# Mutating an antibody Fv against a DUF4160 domain-containing protein

Target sequence: MPTIRGFEKKKGFRFFFTSHDRGEEPHIHAEGSGGIMKVLLKDLSVEYSRGLTYSEERKILEIVERNRGFFIEEWRKFFKEK

Starting Fv: VH: QVQLLESGAELARPGASVKLSCKASGYTFIFQPFQWVRQRPGQGLEWIGAIQPIIGKTRYSQKFKGKATLTADTSSSTASMQLSSLASEDSAVYYCARGTHLSAYWGQGTSVTVSS VL: DIQMTQSPSSLSASLGGKVTITCKANQDIRKWVAWYQHKPGKGPRLLIYYSDLLESGISSRFSGSGSGRDYSFSISNLEPEDAATYYCLQNKGSPLTFGGGTKLEIK

Folding the sequences together gives this model.
């Protein structure tokens, strides 16, 4: 079972990354309303988006943008990228 | 594979306008903002502005407000910059780039030459 | 506006050596700095982002460090292909601003 690092919900979306993400480009998963999105923290590139409306995708990207530095530092702590 | 293909070189007279384009491929266009940067001969890189197609927002360096106008056409996956009231100091190479914070993906550059 | 003071403006170094380039911001930019390589006729190439994160596919010979207002970029084990102009970029706030650039020559 992968270990999950989850964050407090923001605007009804759950943000997280897992131990399976080790070695990948820093990114964040976001889920809500039965859908999920993977966003690279480098430039907010969307690797995939499934089951989310356009409005939900926009809201997620705005939240990730405001929290990019925080998510990058948490990624570093979780994987102890050194 | 991600590609940004810029339009061809422009030769213009002072006072004219030109429209530069940047056609994107290899990814979903609306998820990526576009940035524009220029380099005048013998000078460093200058940031011009950005457009975020998914939220429709534009931002400009103060120097380029009124000079540059950024647009995006999602049906053709093309970002464009119009430069107006051209002067000799606008002669430069103009680059488009992908990403909110400037990423690895840049166009090849478009030369604009303004001469009388 | 955030100003980036990059130094030196030029430098010359030997193959196999190491160089370090610095950028100082006029305010705390909280690691929102990237480093670019630029060669004539090509678009700029991202090397380092968020002060010290290596871009995918970039050699670990390139490295970055710093926080607050003071940032450094280094190239180790210099190769002929490293001859280029290098720029820092702050992307903490609008407008985005580049440092003045550092022209690196390999002798």
């Amino acid at each position: 079972m992968p270990t999950i690092r989850g964050f407090e919900k923001k605007k009804g979306f759950r943000f997280f990354f897992t131990s399976h993400d080790r070695g990948e480009e820093p990114h964040i998963h976001a889920e809500g309303s039965g859908g999920i999105m993977k966003v690279l923290l480098k430039d907010l590139s969307v690797e995939y988006s499934r089951g989310l409306t356009y409005s939900e995708e926009r809201k997620i990207l705005e939240i990730v943008e405001r929290n990019r530095g925080f998510f990058i530092e948490e990624w570093r702590k979780f994987f102890k990228e050194k | 594979q991600v590609q940004l293909l810029e339009s061809g070189a422009e030769l213009a007279r002072p006072g004219a306008s030109v429209k530069l384009s940047c056609k994107a491929s290899g990814y979903t266009f609306i998820f990526q903002p576009f940035q524009w940067v220029r380099q005048r001969p013998g000078q460093g890189l200058e940031w011009i502005g950005a457009i975020q197609p998914i939220i429709g927002k534009t931002r400009y360096s103060q120097k380029f407000k009124g000079k540059a106008t950024l647009t995006a056409d999602t049906s053709s996956s093309t970002a464009s910059m119009q430069l107006s009231s051209l002067a000799s100091e606008d002669s430069a190479v103009y680059y488009c780039a992908r990403g909110t914070h400037l990423s690895a993906y840049w166009g090849q550059g478009t030369s604009v030459t303004v001469s009388s | 506006d955030i100003q980036m003071t990059q130094s030196p403006s030029s430098l010359s170094a030997s193959l196999g050596g190491k160089v370090t380039i610095t950028c100082k911001a006029n305010q705390d930019i909280r690691k929102w700095v990237a480093w670019y390589q630029h060669k004539p006729g090509k678009g700029p190439r991202l090397l380092i982002y968020y002060s010290d994160l290596l871009e995918s596919g970039i050699s670990s010979r390139f490295s970055g460090s710093g926080s607050g207002r003071d940032y450094s970029f280094s190239i180790s084990n210099l190769e002929p292909e490293d001859a280029a102009t290098y720029y820092c970029l702050q992307n903490k706030g609008s407008p985005l601003t580049f440092g003045g650039g550092t022209k690196l020559e390999i002798k």

The site on this DUF4160 domain-containing protein combines a loop and strand, Lys42 to Val46, with a helical surface running from Tyr54 to Arg76. It is rich in charge, with hydrophobic side chains such as Leu44, Val46 and Ile72 interspersed.

Every structure and binding outcome here is computed, not measured. Antibody residues are marked heavy or light and numbered sequentially along each chain; unmarked residues are the target's. Each mutant is built on and compared with the incumbent, the leading design at that point.

## 1. Heavy 30 and 103

Methionine in place of heavy Ile30, with lysine in place of heavy Ser103, is predicted to be harmful. The original isoleucine rests against Tyr54, while the serine has no consistent partner. The mutant cannot be placed reliably on the target, so neither mutation can be singled out.

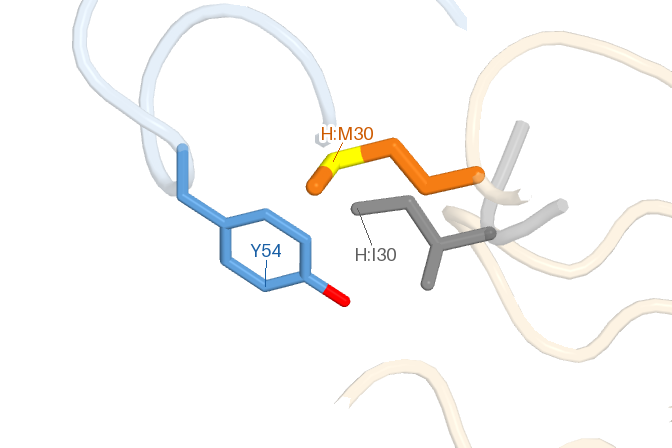
Methionine replacing heavy Ile30 near Tyr54, with the old side chain gray, the new one orange and target residues blue. The close-ups each come from a single predicted structure, whose polar contacts are dashed; the description keeps to bonds found in a majority of the models.

## 2. Heavy 31

Leucine in place of heavy Phe31 is predicted to be harmless. It lies against Val46 and Glu57 just as the ring does, suggesting that aromaticity is dispensable here. With nothing gained, the starting design remains the incumbent.

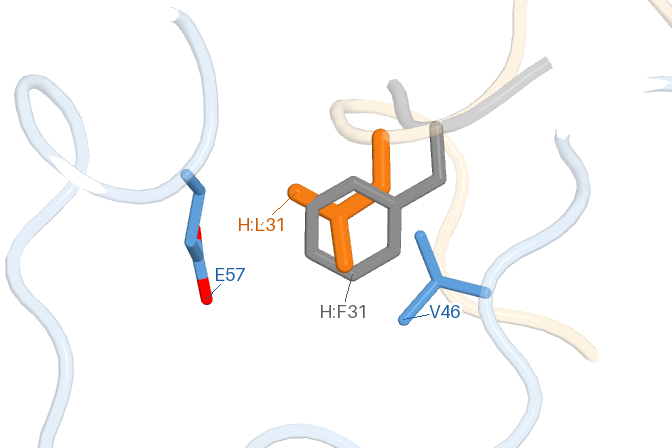
Leucine replacing heavy Phe31, with Val46 and Glu57.

## 3. Heavy 31 and 99, light 56

With tryptophan in place of heavy Phe31, phenylalanine in place of heavy Gly99 and tyrosine in place of light Ser56, computed binding goes down. The glycine and serine originally just graze Asp43 and Glu25, respectively. All three mutations add bulk, so crowding is plausible, but the model settles on no dependable arrangement that would show it.

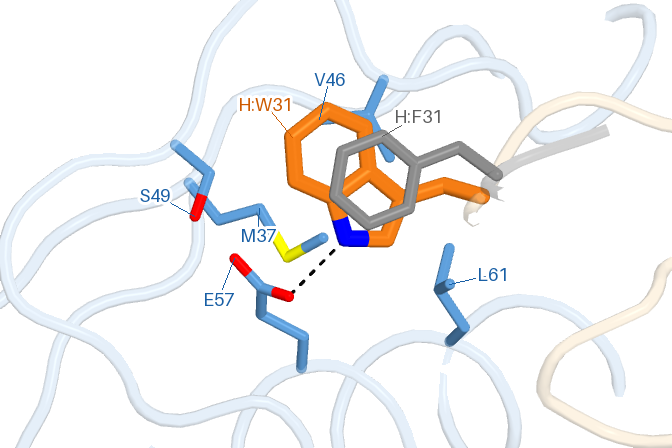
Tryptophan replacing heavy Phe31, with Met37, Val46, Ser49, Glu57 and Leu61.

## 4. Light 32 and 52

Tyrosine in place of light Trp32 and serine in place of light Asp52 leave computed binding about level. The indole covers Arg68, Gly69 and Ile72; the tyrosine keeps only Gly69, but hydrogen-bonds to its backbone. The serine trades a salt bridge with Arg76 for a hydrogen bond. Gains and losses may cancel, and neither mutation is kept.

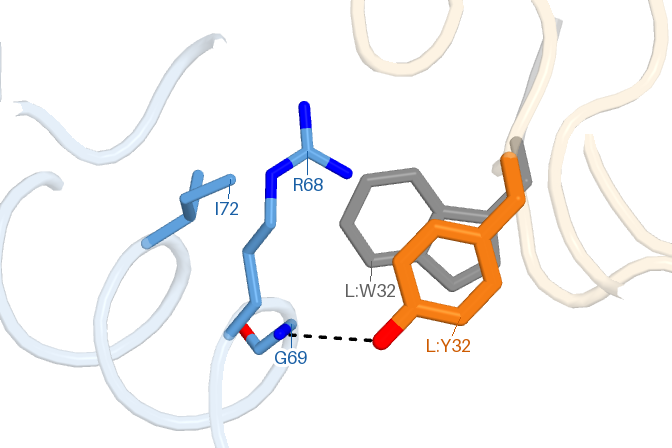
Tyrosine replacing light Trp32, with Arg68, Gly69 and Ile72.

## 5. Heavy 32, light 53 and 55

For isoleucine in place of heavy Gln32, alanine in place of light Leu53 and tyrosine in place of light Glu55, the predicted effect is negative. The glutamine and leucine make only glancing contacts, whereas the glutamate pairs with Lys42, despite the like charge of Glu25 nearby. Losing that salt bridge may matter, but the mutant's placement is too uncertain to tell.

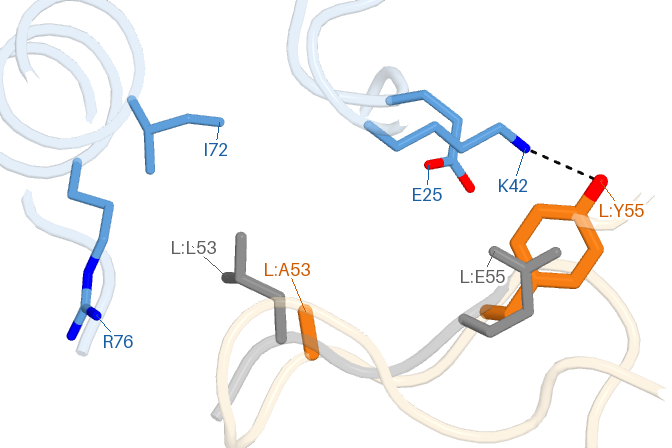
Tyrosine replacing light Glu55 and alanine replacing light Leu53, with Glu25, Lys42, Ile72 and Arg76.

## 6. Heavy 31, light 52

Histidine in place of heavy Phe31, with asparagine in place of light Asp52, is predicted to be helpful. The histidine leaves Val46 and Glu57 for Tyr54, while heavy Phe29 takes up contact with Met37 and Val46. The backbone of heavy Pro53 gains a hydrogen bond to Tyr54. The asparagine hydrogen-bonds to Arg76, as serine does, so a negative charge seems unnecessary there. The pair enters the incumbent with the credit undivided.

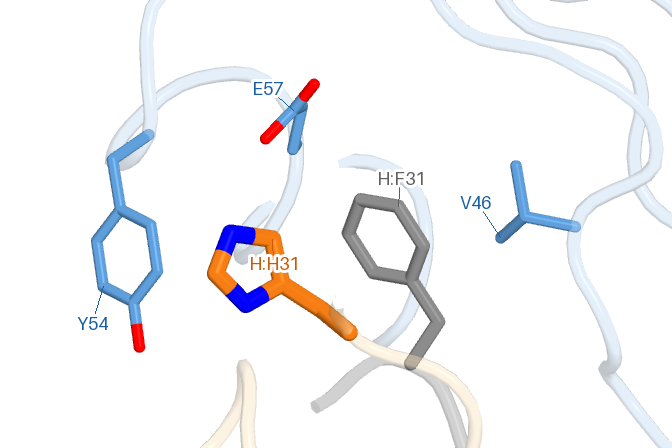
Histidine replacing heavy Phe31, with Val46, Tyr54 and Glu57.

## 7. Heavy 32

With histidine in place of heavy Gln32, the predicted effect is neutral. Both residues sit against Ser45 and hydrogen-bond to the Val46 backbone, so either polar side chain appears to serve. Nearby, heavy His31 gains contact with Val46 and Glu57 as heavy Phe29 loses its contacts. The glutamine stays.

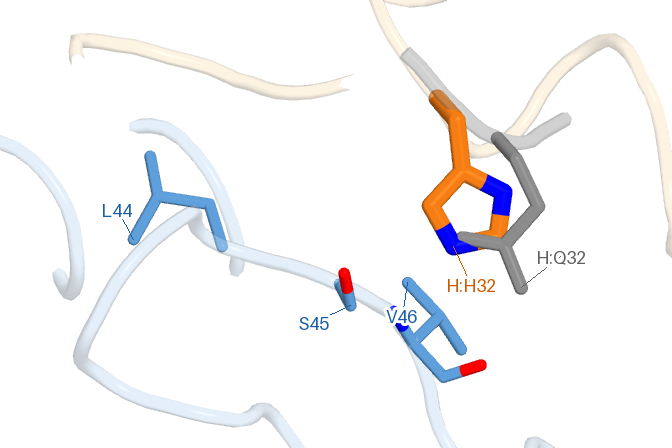
Histidine replacing heavy Gln32, with Leu44, Ser45 and Val46.

## 8. Heavy 100 and 101, light 50

Given tyrosine in place of heavy Thr100, tryptophan in place of heavy His101 and valine in place of light Tyr50, computed binding goes up. Heavy Tyr100 preserves the Leu44 contact and a main-chain hydrogen bond with Asp43. The tryptophan gives up the histidine's hydrogen bonds to Glu65 and Arg68, but spreads onto Lys42 and Asp43 and bonds to the Lys42 backbone. The valine keeps Ile72, loses Glu73 and reaches Arg76 through its own backbone. Heavy Lys57 also forms a salt bridge with Glu65. All three mutations carry forward, their separate contributions unknown.

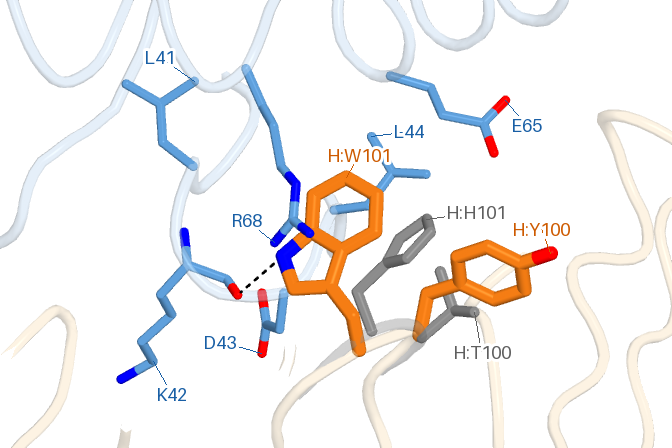
Tryptophan replacing heavy His101 and tyrosine replacing heavy Thr100, with Leu41 to Leu44, Glu65 and Arg68.

## 9. Heavy 53, 54 and 102, light 50

This mutant has leucine in place of both heavy Pro53 and heavy Ile54, glycine in place of heavy Leu102 and tyrosine in place of light Val50, and the predicted effect is positive. Heavy Leu53 has no lasting contact. Heavy Leu54 keeps the isoleucine's footing on Tyr54, Glu57, Arg58 and Leu61, adding a hydrogen bond from its backbone to Arg58. The glycine exchanges packing against Lys42 for a main-chain hydrogen bond with it, perhaps by allowing a closer approach. The restored tyrosine regains its hydrogen bond to Glu73, and heavy His31 now bonds to Glu57. The whole set passes into the incumbent.

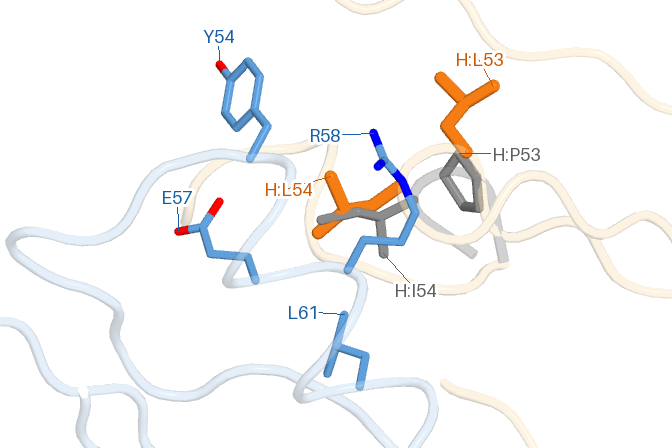
Leucines replacing heavy Ile54 and heavy Pro53, with Tyr54, Glu57, Arg58 and Leu61.

## 10. Light 91

Tyrosine in place of light Asn91 is predicted to be harmful. The backbone still hydrogen-bonds to Arg68, but heavy Trp101 loses its packing against Lys42 and heavy Leu54 its bond to Arg58. The larger ring may disturb the neighboring CDR-H3.

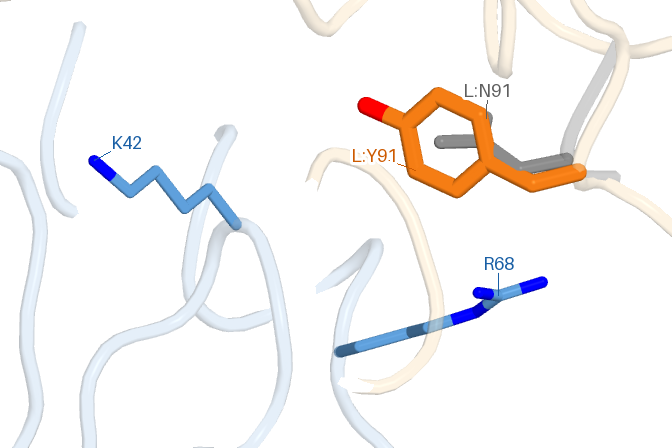
Tyrosine replacing light Asn91, with Lys42 and Arg68.

## 11. Light 49, 53 and 91

With leucine in place of light Tyr49, valine in place of light Leu53 and threonine in place of light Asn91, computed binding goes down sharply. The Fv shifts on the target. The new leucine meets Glu25 instead of Lys42, the valine loses an already marginal contact, and the threonine only brushes Arg68. Heavy Gly102 also loses its bond with Lys42. A looser hold on that lysine is a possible cause, though no single mutation can be blamed.

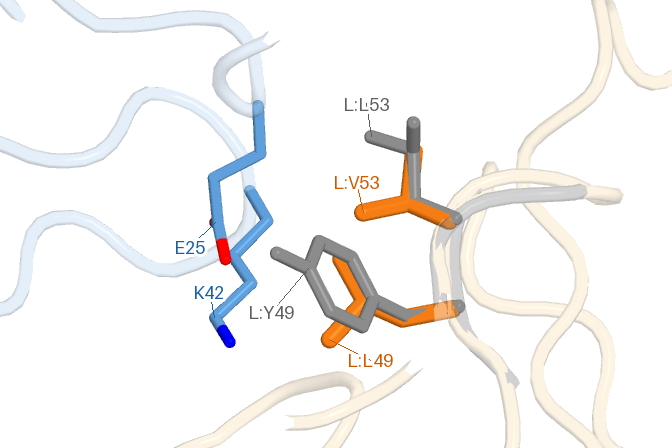
Leucine replacing light Tyr49 and valine replacing light Leu53, with Glu25 and Lys42, the old binder overlaid on the new pose.

## 12. Light 91 and 92

For tyrosine in place of both light Asn91 and light Lys92, the predicted effect is strongly negative. Both backbones still hydrogen-bond to Arg68, so the contacts do not explain why this fares worse than light Tyr91 alone.

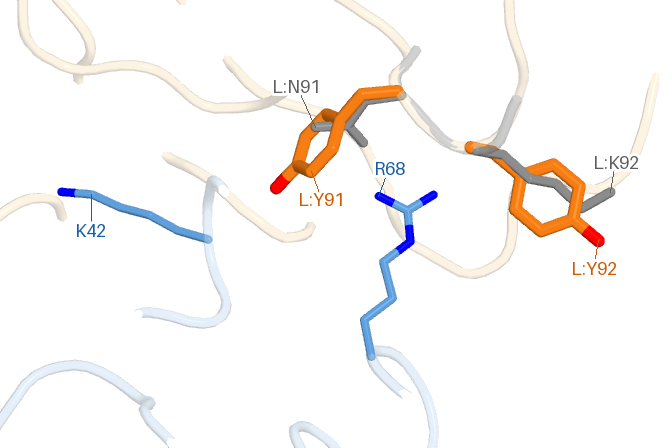
Tyrosines replacing light Asn91 and light Lys92, with Lys42 and Arg68.

## 13. Heavy 101

Glycine in place of heavy Trp101 is predicted to be helpful. The indole's broad contact with Lys42, Asp43, Leu44, Glu65 and Arg68 shrinks to a faint touch on the first two, and heavy Lys57 loses its salt bridge. In exchange, heavy Ser103 hydrogen-bonds to Asp43 and heavy His31 reaches Ser49. A smaller, more flexible CDR-H3 may fit the target loop better, and the earlier gain with tryptophan may have come from its companion mutations. This mutant becomes the incumbent.

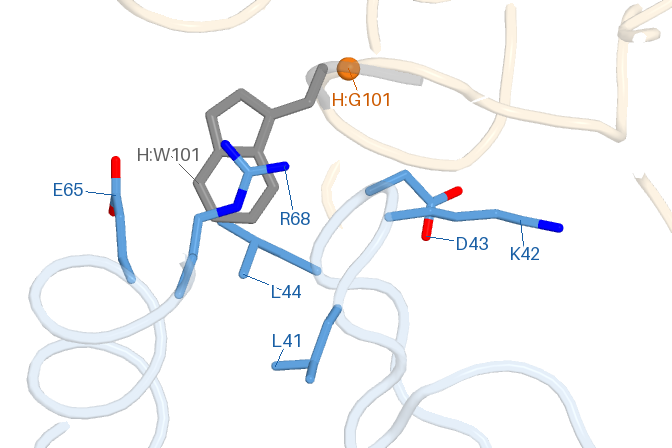
Glycine replacing heavy Trp101, with Leu41 to Leu44, Glu65 and Arg68.

## 14. Heavy 33, light 49

When isoleucine goes in place of heavy Pro33 and serine in place of light Tyr49, computed binding goes down. The isoleucine keeps Leu44 but loses Ser45, and adjacent heavy Gln32 lets go of Val46. The serine scarcely reaches Lys42, where the tyrosine covers both it and Pro26. Either loss could be responsible.

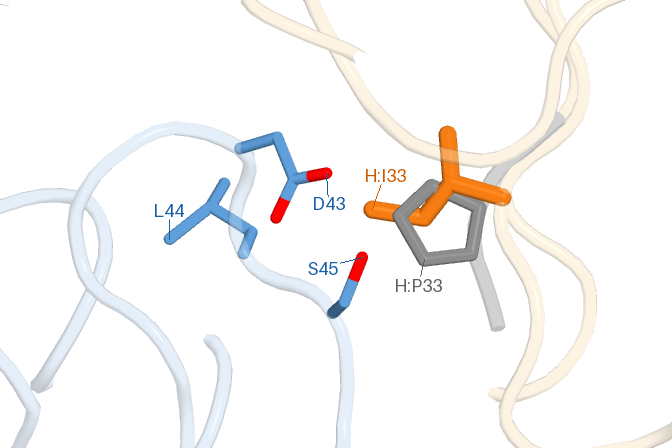
Isoleucine replacing heavy Pro33, with Asp43, Leu44 and Ser45.

## 15. Light 92

Tyrosine in place of light Lys92 is predicted to be harmless. Neither side chain engages the target consistently in this background. Heavy Gly102 loses its bond with Lys42 and heavy Ser103 its packing against Asp43, at no evident cost. The lysine stays.

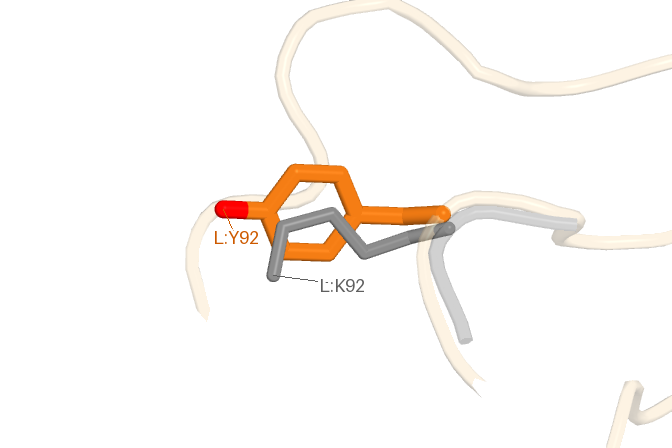
Tyrosine replacing light Lys92, with no target residue close enough to draw.

## What the predictions favor

The best design overall is mutant 13, with a confidently modelled interface and far better predicted binding than the start. It carries heavy His31, Leu53, Leu54, Tyr100, Gly101 and Gly102, and light Asn52.

Final Fv: VH: QVQLLESGAELARPGASVKLSCKASGYTFIHQPFQWVRQRPGQGLEWIGAIQLLIGKTRYSQKFKGKATLTADTSSSTASMQLSSLASEDSAVYYCARGYGGSAYWGQGTSVTVSS VL: DIQMTQSPSSLSASLGGKVTITCKANQDIRKWVAWYQHKPGKGPRLLIYYSNLLESGISSRFSGSGSGRDYSFSISNLEPEDAATYYCLQNKGSPLTFGGGTKLEIK

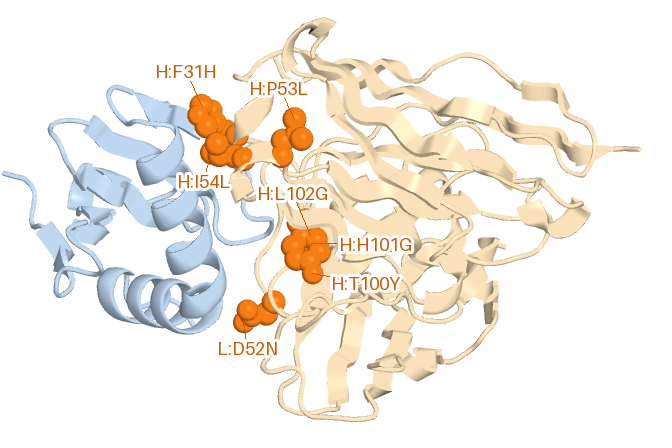
The final complex, target pale blue and binder pale orange, with side chains that differ from the start as orange spheres.

Along Lys42 to Val46, the predictions favor hydrogen bonding and a compact CDR-H3. Heavy Tyr100 and heavy Gly102 pair with the target's main chain, while heavy Gln32, heavy Arg98, heavy Ser103 and light Asn91 supply polar side chains. Heavy Pro33 lies against Leu44 and Ser45, and Lys42 meets the ring of light Tyr49 and the charge of light Glu55.

On the helices, the favored pattern is aliphatic side chains at heavy 30, 54 and 55 against Tyr54 to Glu62, and aromatics at light 32 and 50 over Ile72. Polar partners complete it: heavy His31 for Glu57, heavy Arg59 for Glu65, light Lys31 for Glu73 and neutral light Asn52 for Arg76.

The predictions argue against tyrosine at light 91 and prefer glycine to tryptophan at heavy 101, despite the indole's larger footprint. Shrinking light Tyr49 is also suspect, although it is only ever tested alongside other mutations.